# Varying a nanobody against a bacterial CBS domain-containing protein

A glutamate stood out in one loop of the target, a bacterial CBS domain-containing protein, as the only charged residue in a short stretch between two phenylalanines.

Target sequence: MEHEPLLKSLMTPFPWSIALEATADEAQALMAEHNVRHLPVTDGGELVGILTDRDLKAVLARRTDNGDGLNVRDVFLSEAFVVDIDTRLADTLLEMAERHIGSVLITRKGRLAGVLTGSDACRAFGEYLNKRFPHEPGTDAA

Starting nanobody: DVQLVESGGGLVQPGGSLRLSCAASESKYTILRMAWYRQGPGEQRELVAVIGYGGSTKYADSVKGRFTISRDNAKNMVYLLMSNLRPEDTAVYYCNRGRNAPWGQGTQVTVSS

A model of the two together, with the target as the first chain:
Amino acid sequence: MEHEPLLKSLMTPFPWSIALEATADEAQALMAEHNVRHLPVTDGGELVGILTDRDLKAVLARRTDNGDGLNVRDVFLSEAFVVDIDTRLADTLLEMAERHIGSVLITRKGRLAGVLTGSDACRAFGEYLNKRFPHEPGTDAA
Amino acid sequence: DVQLVESGGGLVQPGGSLRLSCAASESKYTILRMAWYRQGPGEQRELVAVIGYGGSTKYADSVKGRFTISRDNAKNMVYLLMSNLRPEDTAVYYCNRGRNAPWGQGTQVTVSS
Repeated sequence: MEHEPLLKSLMTPFPWSIALEATADEAQALMAEHNVRHLPVTDGGELVGILTDRDLKAVLARRTDNGDGLNVRDVFLSEAFVVDIDTRLADTLLEMAERHIGSVLITRKGRLAGVLTGSDACRAFGEYLNKRFPHEPGTDAA
Repeated sequence: DVQLVESGGGLVQPGGSLRLSCAASESKYTILRMAWYRQGPGEQRELVAVIGYGGSTKYADSVKGRFTISRDNAKNMVYLLMSNLRPEDTAVYYCNRGRNAPWGQGTQVTVSS
């Protein structure tokens, strides 16, 4: 990494998201289809919150009606770890580590632009290490 | 967990103004959408105003033109400026980040001649 990497270089752009008016069943289906455990929540393109698989399951477990009539607006969290797209990547990663945050939502003027996970950071750093310190073909454990 | 604390209520004459504040307690998270609600005597809680993280706003018809919701993201604060107050604005005012979030104690606004 000869130049300081940017948030947009590591983030996943165009993340799967869900509208505020969508049903809980639609959200669960989207999470299952794309193997994601959280969905940014939008209203007219504006980031308004996050819906996590854990929180959705917790609400559904307390209900006896199997979530009939339950919408994303009824279960989402209106708080998330959010940074503007021009925030330094290093500052973002260090804050994620210090505060034990596994993902961050990235916005441009309140609109969802991307998502960055701790796994993304780990992958990027691993790829950098392989490039800087290429390993010899492995030796079998003898 | 984010705790919200309402303040700034009081007794005011009709036509007067008041500024309510909603402070987030210590949180590692940014509060995105925030709303003010109110509950008059013997009434159900009703939505008054909404503000999004990017500054978008929506208002109940009963308060349009008289109330202004605003926010300071650096301080994690949301405000409700109430102007030209009427006796029917008398209520306990609450800020909340979603219908499933815990409610605070609210702040009393009383408009009386």

All structures and binding outcomes described here were computed, and none was measured. Each candidate was made from the best design so far and compared with it. Residues were numbered sequentially along each chain, without an antibody numbering scheme.

## The binder's three loops

The first candidate carried Ile31Met in CDR1. Our model suggested that this replacement left recognition of the target about the same, so the starting design was retained. Neither version could be placed reliably on the target, which left no contacts to interpret.

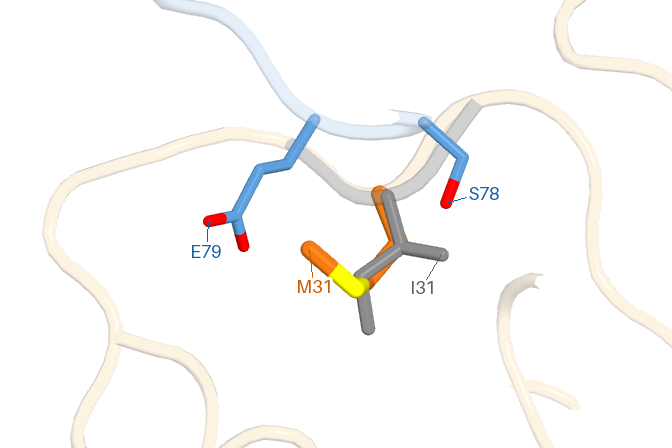
Ile31Met, with the old side chain in gray, the new one in orange, and target Ser78 and Glu79 in blue. Here and below, any dashes link polar atoms that lie close in one sampled model; the discussion ignores those that don't recur across predictions.

The next candidate, Tyr29Val with Arg33Thr in CDR1, was classed as affinity-reducing in the prediction. An aromatic ring and a positive charge gave way to short, branched side chains, but the binding geometry was uncertain and neither loss could be singled out.

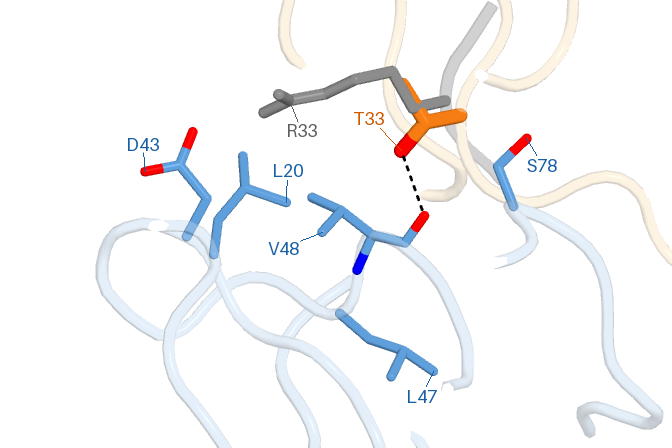
Arg33Thr with target Leu20, Asp43, Val48 and Ser78.

When Lys28Ile in CDR1 and Tyr53Arg in CDR2 went into the binder, predicted affinity fell. The pair in effect moved a positive charge from one loop to another, though no dependable structure showed why that hurt.

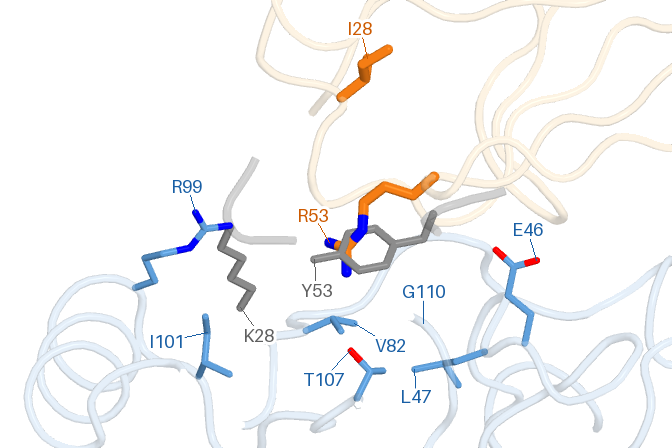
Lys28Ile and Tyr53Arg with target Glu46, Val82, Arg99 and Ile101.

Our model suggested that Arg33Tyr in CDR1 with Arg99Lys in CDR3 hindered recognition. One replacement traded a charge for a ring, while the other kept its charge. The binder's placement remained unresolved.

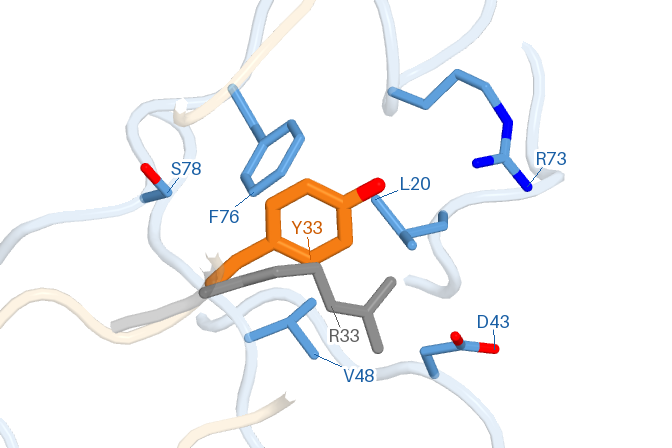
Arg33Tyr with target Asp43, Val48, Phe76 and Ser78.

Thr30Ile with Leu32Ala, both in CDR1, was predicted to be affinity-reducing. Position 30 became more hydrophobic and position 32 lost most of its side chain, but there were no trustworthy contacts to explain the result.

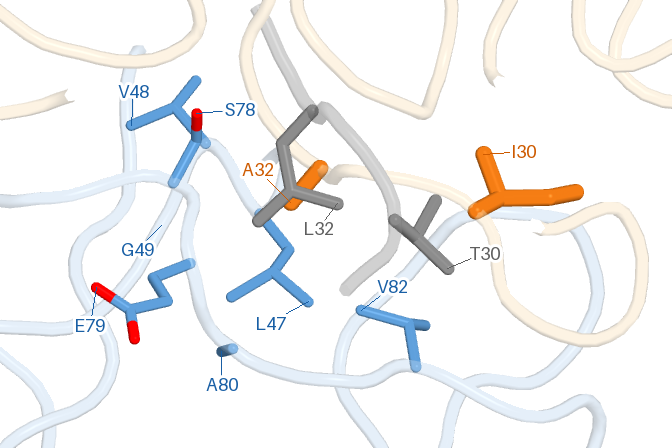
Thr30Ile and Leu32Ala with target Leu47, Val48, Ala80 and Val82.

With Arg33Gly in CDR1 and Tyr53Leu in CDR2, computed affinity dropped. Glycine can loosen a loop, and leucine lacks tyrosine's flat ring, but without a settled structure either explanation was conjecture.

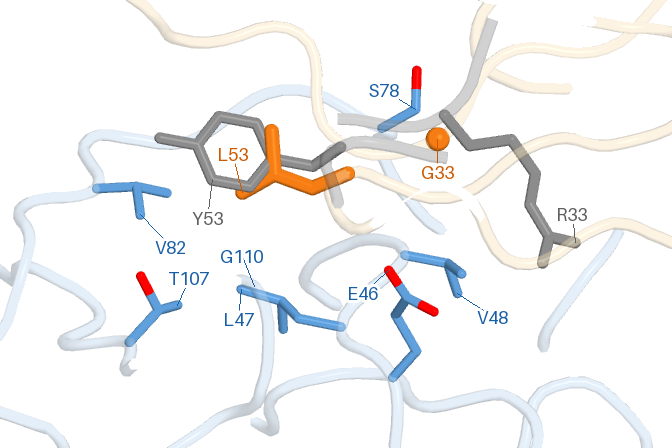
Arg33Gly and Tyr53Leu with target Glu46, Val48, Val82 and Thr107.

The model indicated that Lys28Phe with Leu32Arg, both in CDR1, impaired recognition. Again the complex was too uncertain to show why, and the starting nanobody remained the best design so far.

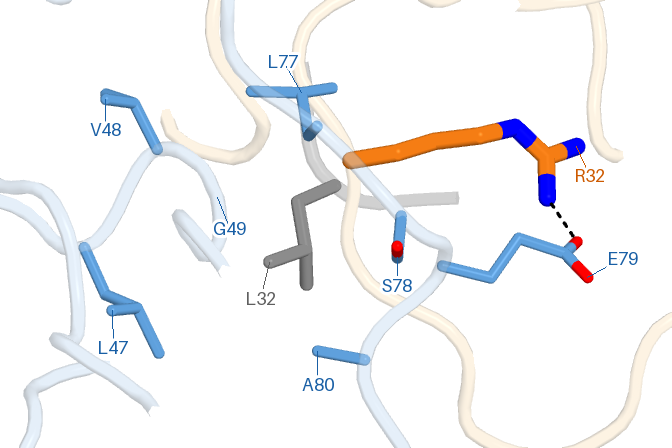
Leu32Arg with target Leu47, Val48, Gly49 and Ser78.

The candidate pairing Lys28Phe with Thr30Ile in CDR1 was predicted to be affinity-enhancing, and both replacements were carried forward. The binder now took up a credible position. Its Phe28 lay against target Arg99 and Ile101, whose aliphatic portions can accommodate an aromatic ring, and its Ile30 formed a main-chain hydrogen bond with the backbone of target Ala80.

Neither replacement could take sole credit. Each had earlier appeared in a losing candidate that also replaced binder Leu32, which suggested that the leucine was worth keeping.

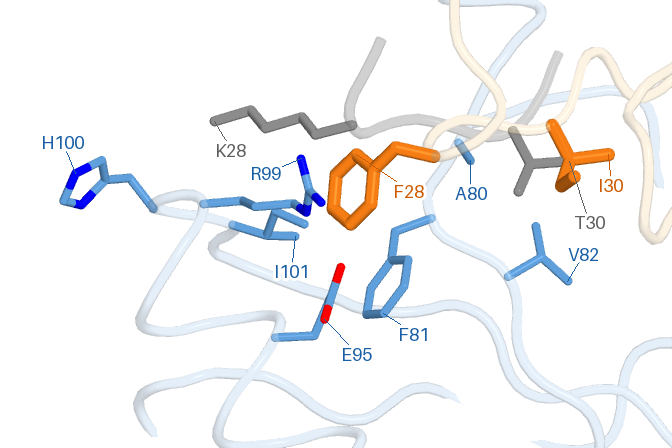
Lys28Phe and Thr30Ile with target Ala80, Phe81, Arg99 and Ile101.

## Around the target strand bearing Glu46 and Val48

When Gly52Tyr went into CDR2, predicted affinity rose sharply, and the replacement was kept. Glycine had only grazed target Glu46, whereas tyrosine rested against both Glu46 and Val48. Binder Tyr29 also gained contact with target Ile101.

Meanwhile, binder Arg33 lost its packing against target Asp43 and its salt bridges to Asp43 and Glu46. Covering the strand with a ring apparently outweighed those ion pairs, which often contribute little when water can compete for them.

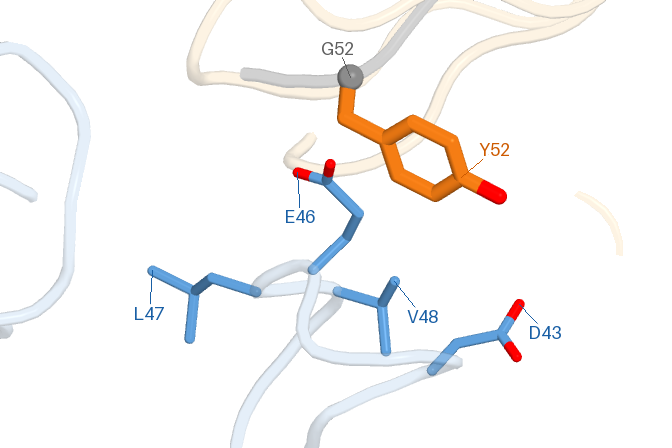
Gly52Tyr with target Asp43, Glu46, Leu47 and Val48.

Our model suggested that Gly54Ser in CDR2 with Arg99Trp in CDR3 enhanced recognition, and both joined the best design so far. Binder Gly54 had merely brushed target Gly110, but the serine offered a hydrogen bond to target Glu46. Binder Arg99 had leaned on target Arg73, a residue of like charge, whereas tryptophan spread across target Leu20, Val48, Phe76 and Ser78.

That largely hydrophobic patch plausibly suited a broad indole ring. Binder Arg97 also gained a hydrogen bond to target Ser78. The share owed to each replacement could not be separated.

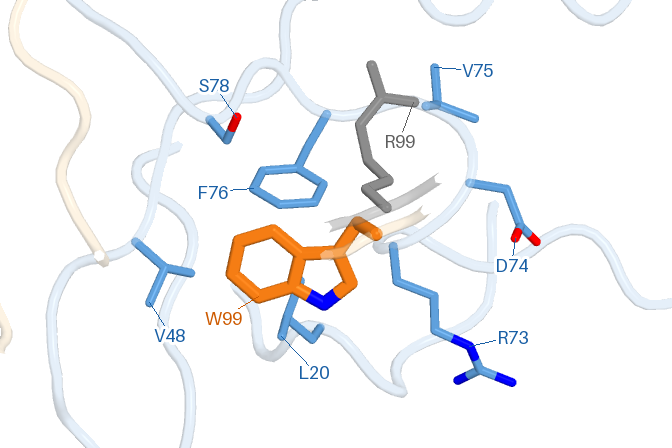
Binder Arg99Trp with target Leu20, Val48, Arg73, Phe76 and Ser78.

## The target helix beside CDR1

Phe28Tyr in CDR1 was classed as roughly affinity-neutral by the model, so phenylalanine stayed. Phe28 had by now been touching target Phe81, Glu95, Arg99 and Ile101. Tyrosine kept only Arg99 and Ile101, and binder Tyr29 lost its own contact with Ile101. This part of the interface seemed to tolerate an added hydroxyl and some rearrangement, a reminder that lost contacts need not carry a clear cost.

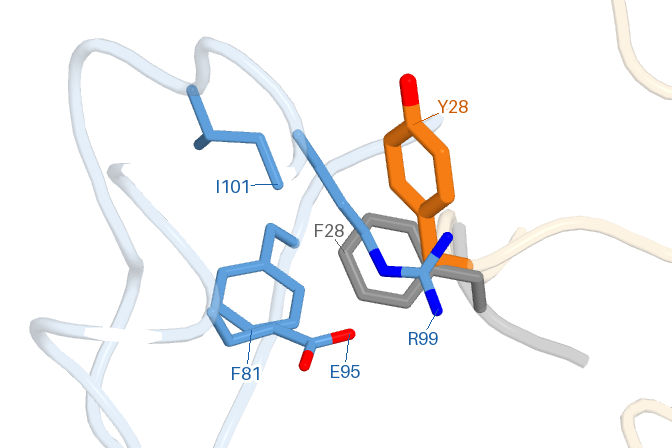
Phe28Tyr with target Phe81, Glu95, Arg99 and Ile101.

## CDR2, CDR3 and the surfaces beneath them

When Tyr53Phe and Ser54His were put into CDR2, predicted affinity fell steeply. Phenylalanine preserved the tyrosine's packing against target Val82, Thr107 and Gly110. Histidine gave up the serine's hydrogen bond to target Glu46, bonding instead to Arg111 and the backbone of Lys109 and Gly110, and pressing against Gly110 and Arg111.

These new contacts did not explain the fall. The lost bond to Glu46, the bulk of histidine or the missing tyrosine hydroxyl could each have been responsible.

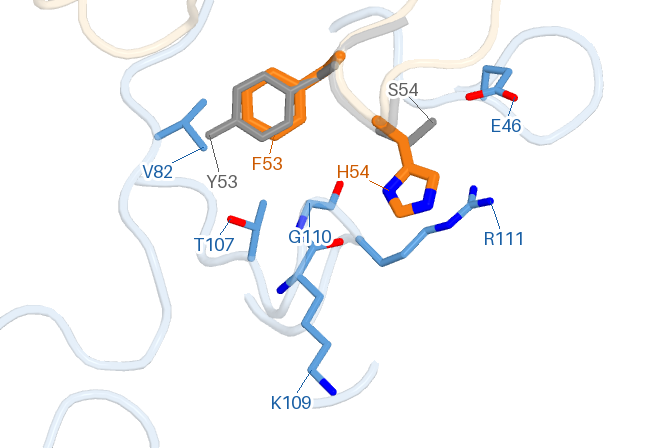
Tyr53Phe and Ser54His with target Glu46, Val82, Lys109, Gly110 and Arg111.

Our model suggested that Tyr53Ala in CDR2 with Arg97Glu in CDR3 greatly hindered recognition. Alanine still touched target Gly110 but no longer reached Val82 or Thr107. Binder Arg97 had made a hydrogen bond to target Ser78 and a salt bridge to Glu79, the loop's lone glutamate. Glu97 lost both and set one negative charge beside another, while binder Val2 lost contact with Glu79. Repulsion and reduced packing probably both contributed.

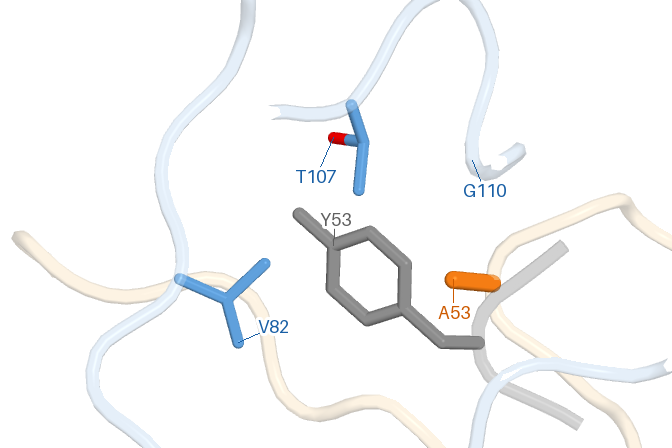
Tyr53Ala with target Val82, Thr107 and Gly110.

The CDR2 pair Tyr52Val and Tyr53Leu was predicted to be strongly affinity-reducing. Tyr52 had covered target Glu46 and Val48 and, in the best design so far, also hydrogen-bonded to Asp43. Valine retained only Glu46. Leu53 kept target Gly110 but lost Val82 and Thr107, and binder Trp99 exchanged target Val48 and Ser78 for Arg73. Hydrophobic character alone seemed unable to replace the reach and hydroxyls of the paired tyrosines.

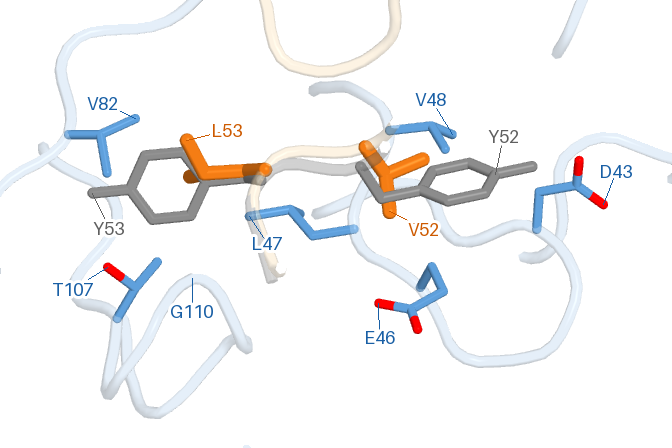
Tyr52Val and Tyr53Leu with target Asp43, Glu46, Val48, Val82 and Thr107.

## The target loop from Ser78 to Phe81

When Tyr29Val went into CDR1, computed affinity fell. Tyrosine had stretched across target Glu79, Ala80, Phe81 and Ile101, while valine reached only Glu79 and Ala80. Binder Ile30 gained contact with target Val82, but binder Arg97 lost its hydrogen bond to target Ser78. The shorter side chain probably left the hydrophobic end of this patch less well covered.

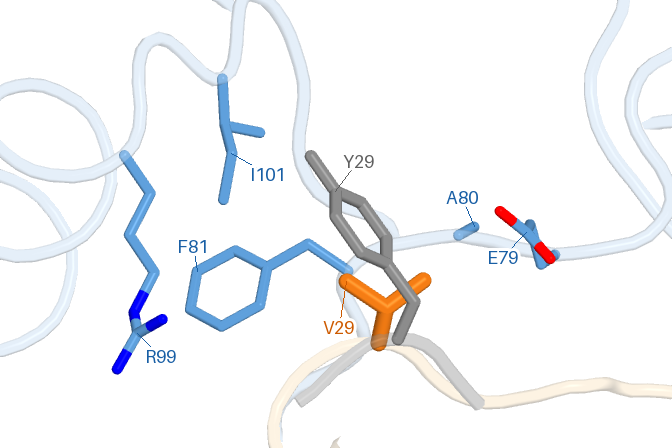
Tyr29Val with target Glu79, Ala80, Phe81 and Ile101.

The model suggested that Ile30Tyr in CDR1 weakened recognition. The backbone hydrogen bond to target Ala80 survived, and the ring added packing against target Val82, so the local contacts gave no explanation. Binder Arg97 again lost its bond to target Ser78, hinting that the larger residue had disturbed the fit farther along the loop.

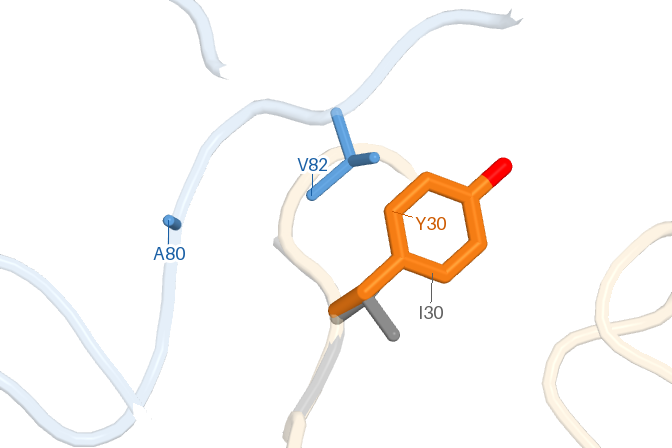
Ile30Tyr with target Ala80 and Val82.

Arg97Met in CDR3 was classed as strongly affinity-reducing in the prediction. Methionine lay against target Ser78 but made neither arginine's hydrogen bond to it nor the salt bridge to Glu79. Binder Trp99 also lost contact with Ser78. New packing of binder Ile30 against target Val82, and relief of the close approach between binder Asp1 and target Glu79, did not compensate. Because this replacement stood alone and kept a long side chain, it pointed to arginine's charged, hydrogen-bonding tip as the important feature.

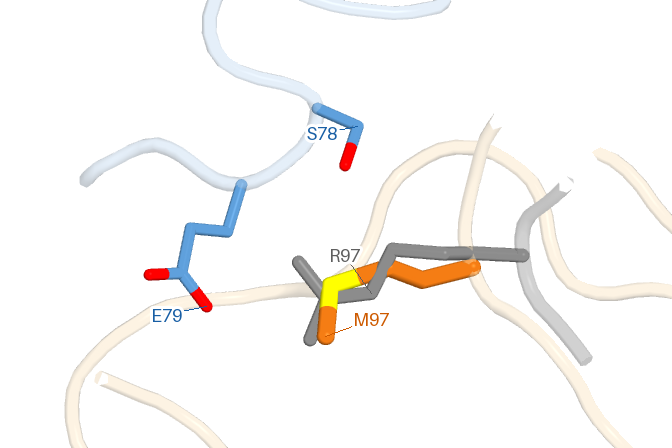
Arg97Met with target Ser78 and Glu79.

## The interface as a whole

The best design overall carried Lys28Phe, Thr30Ile, Gly52Tyr, Gly54Ser and Arg99Trp. It was predicted to bind far better than the starting nanobody, and its interface was modelled with confidence.

Final sequence: DVQLVESGGGLVQPGGSLRLSCAASESFYIILRMAWYRQGPGEQRELVAVIYYSGSTKYADSVKGRFTISRDNAKNMVYLLMSNLRPEDTAVYYCNRGWNAPWGQGTQVTVSS

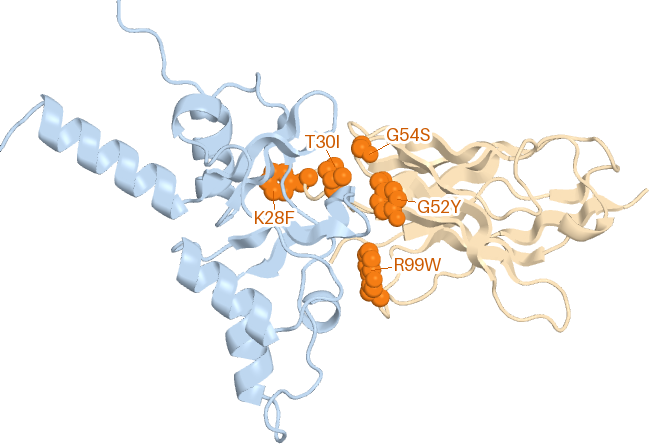
The whole final complex, with the target in pale blue, the binder in pale orange and side chains that differ from the start as orange spheres.

The predictions favored aromatic rings over the target's hydrophobic patches, with polar partners for its acidic residues. Single replacements gave the clearest support to binder Tyr52 over target Glu46 and Val48, binder Arg97 beside target Ser78 and Glu79, and binder Tyr29 reaching target Phe81 and Ile101. Binder position 28 accepted either phenylalanine or tyrosine, while position 30 preferred isoleucine to tyrosine.

Paired replacements gave less direct support to the binder's Tyr53 against target Val82 and Thr107, its small Ser54 bonding to target Glu46 alongside binder Ser56, and its broad Trp99 over target Leu20, Val48 and Phe76. They also favored keeping binder Leu32, which finally lay along target Leu47 to Gly49 and shared a backbone hydrogen bond with Ser78.

The predictions argued against shrinking the binder's contacting tyrosines, combining Phe53 with His54, or placing a neutral or acidic side chain at position 97, opposite the target's Glu79.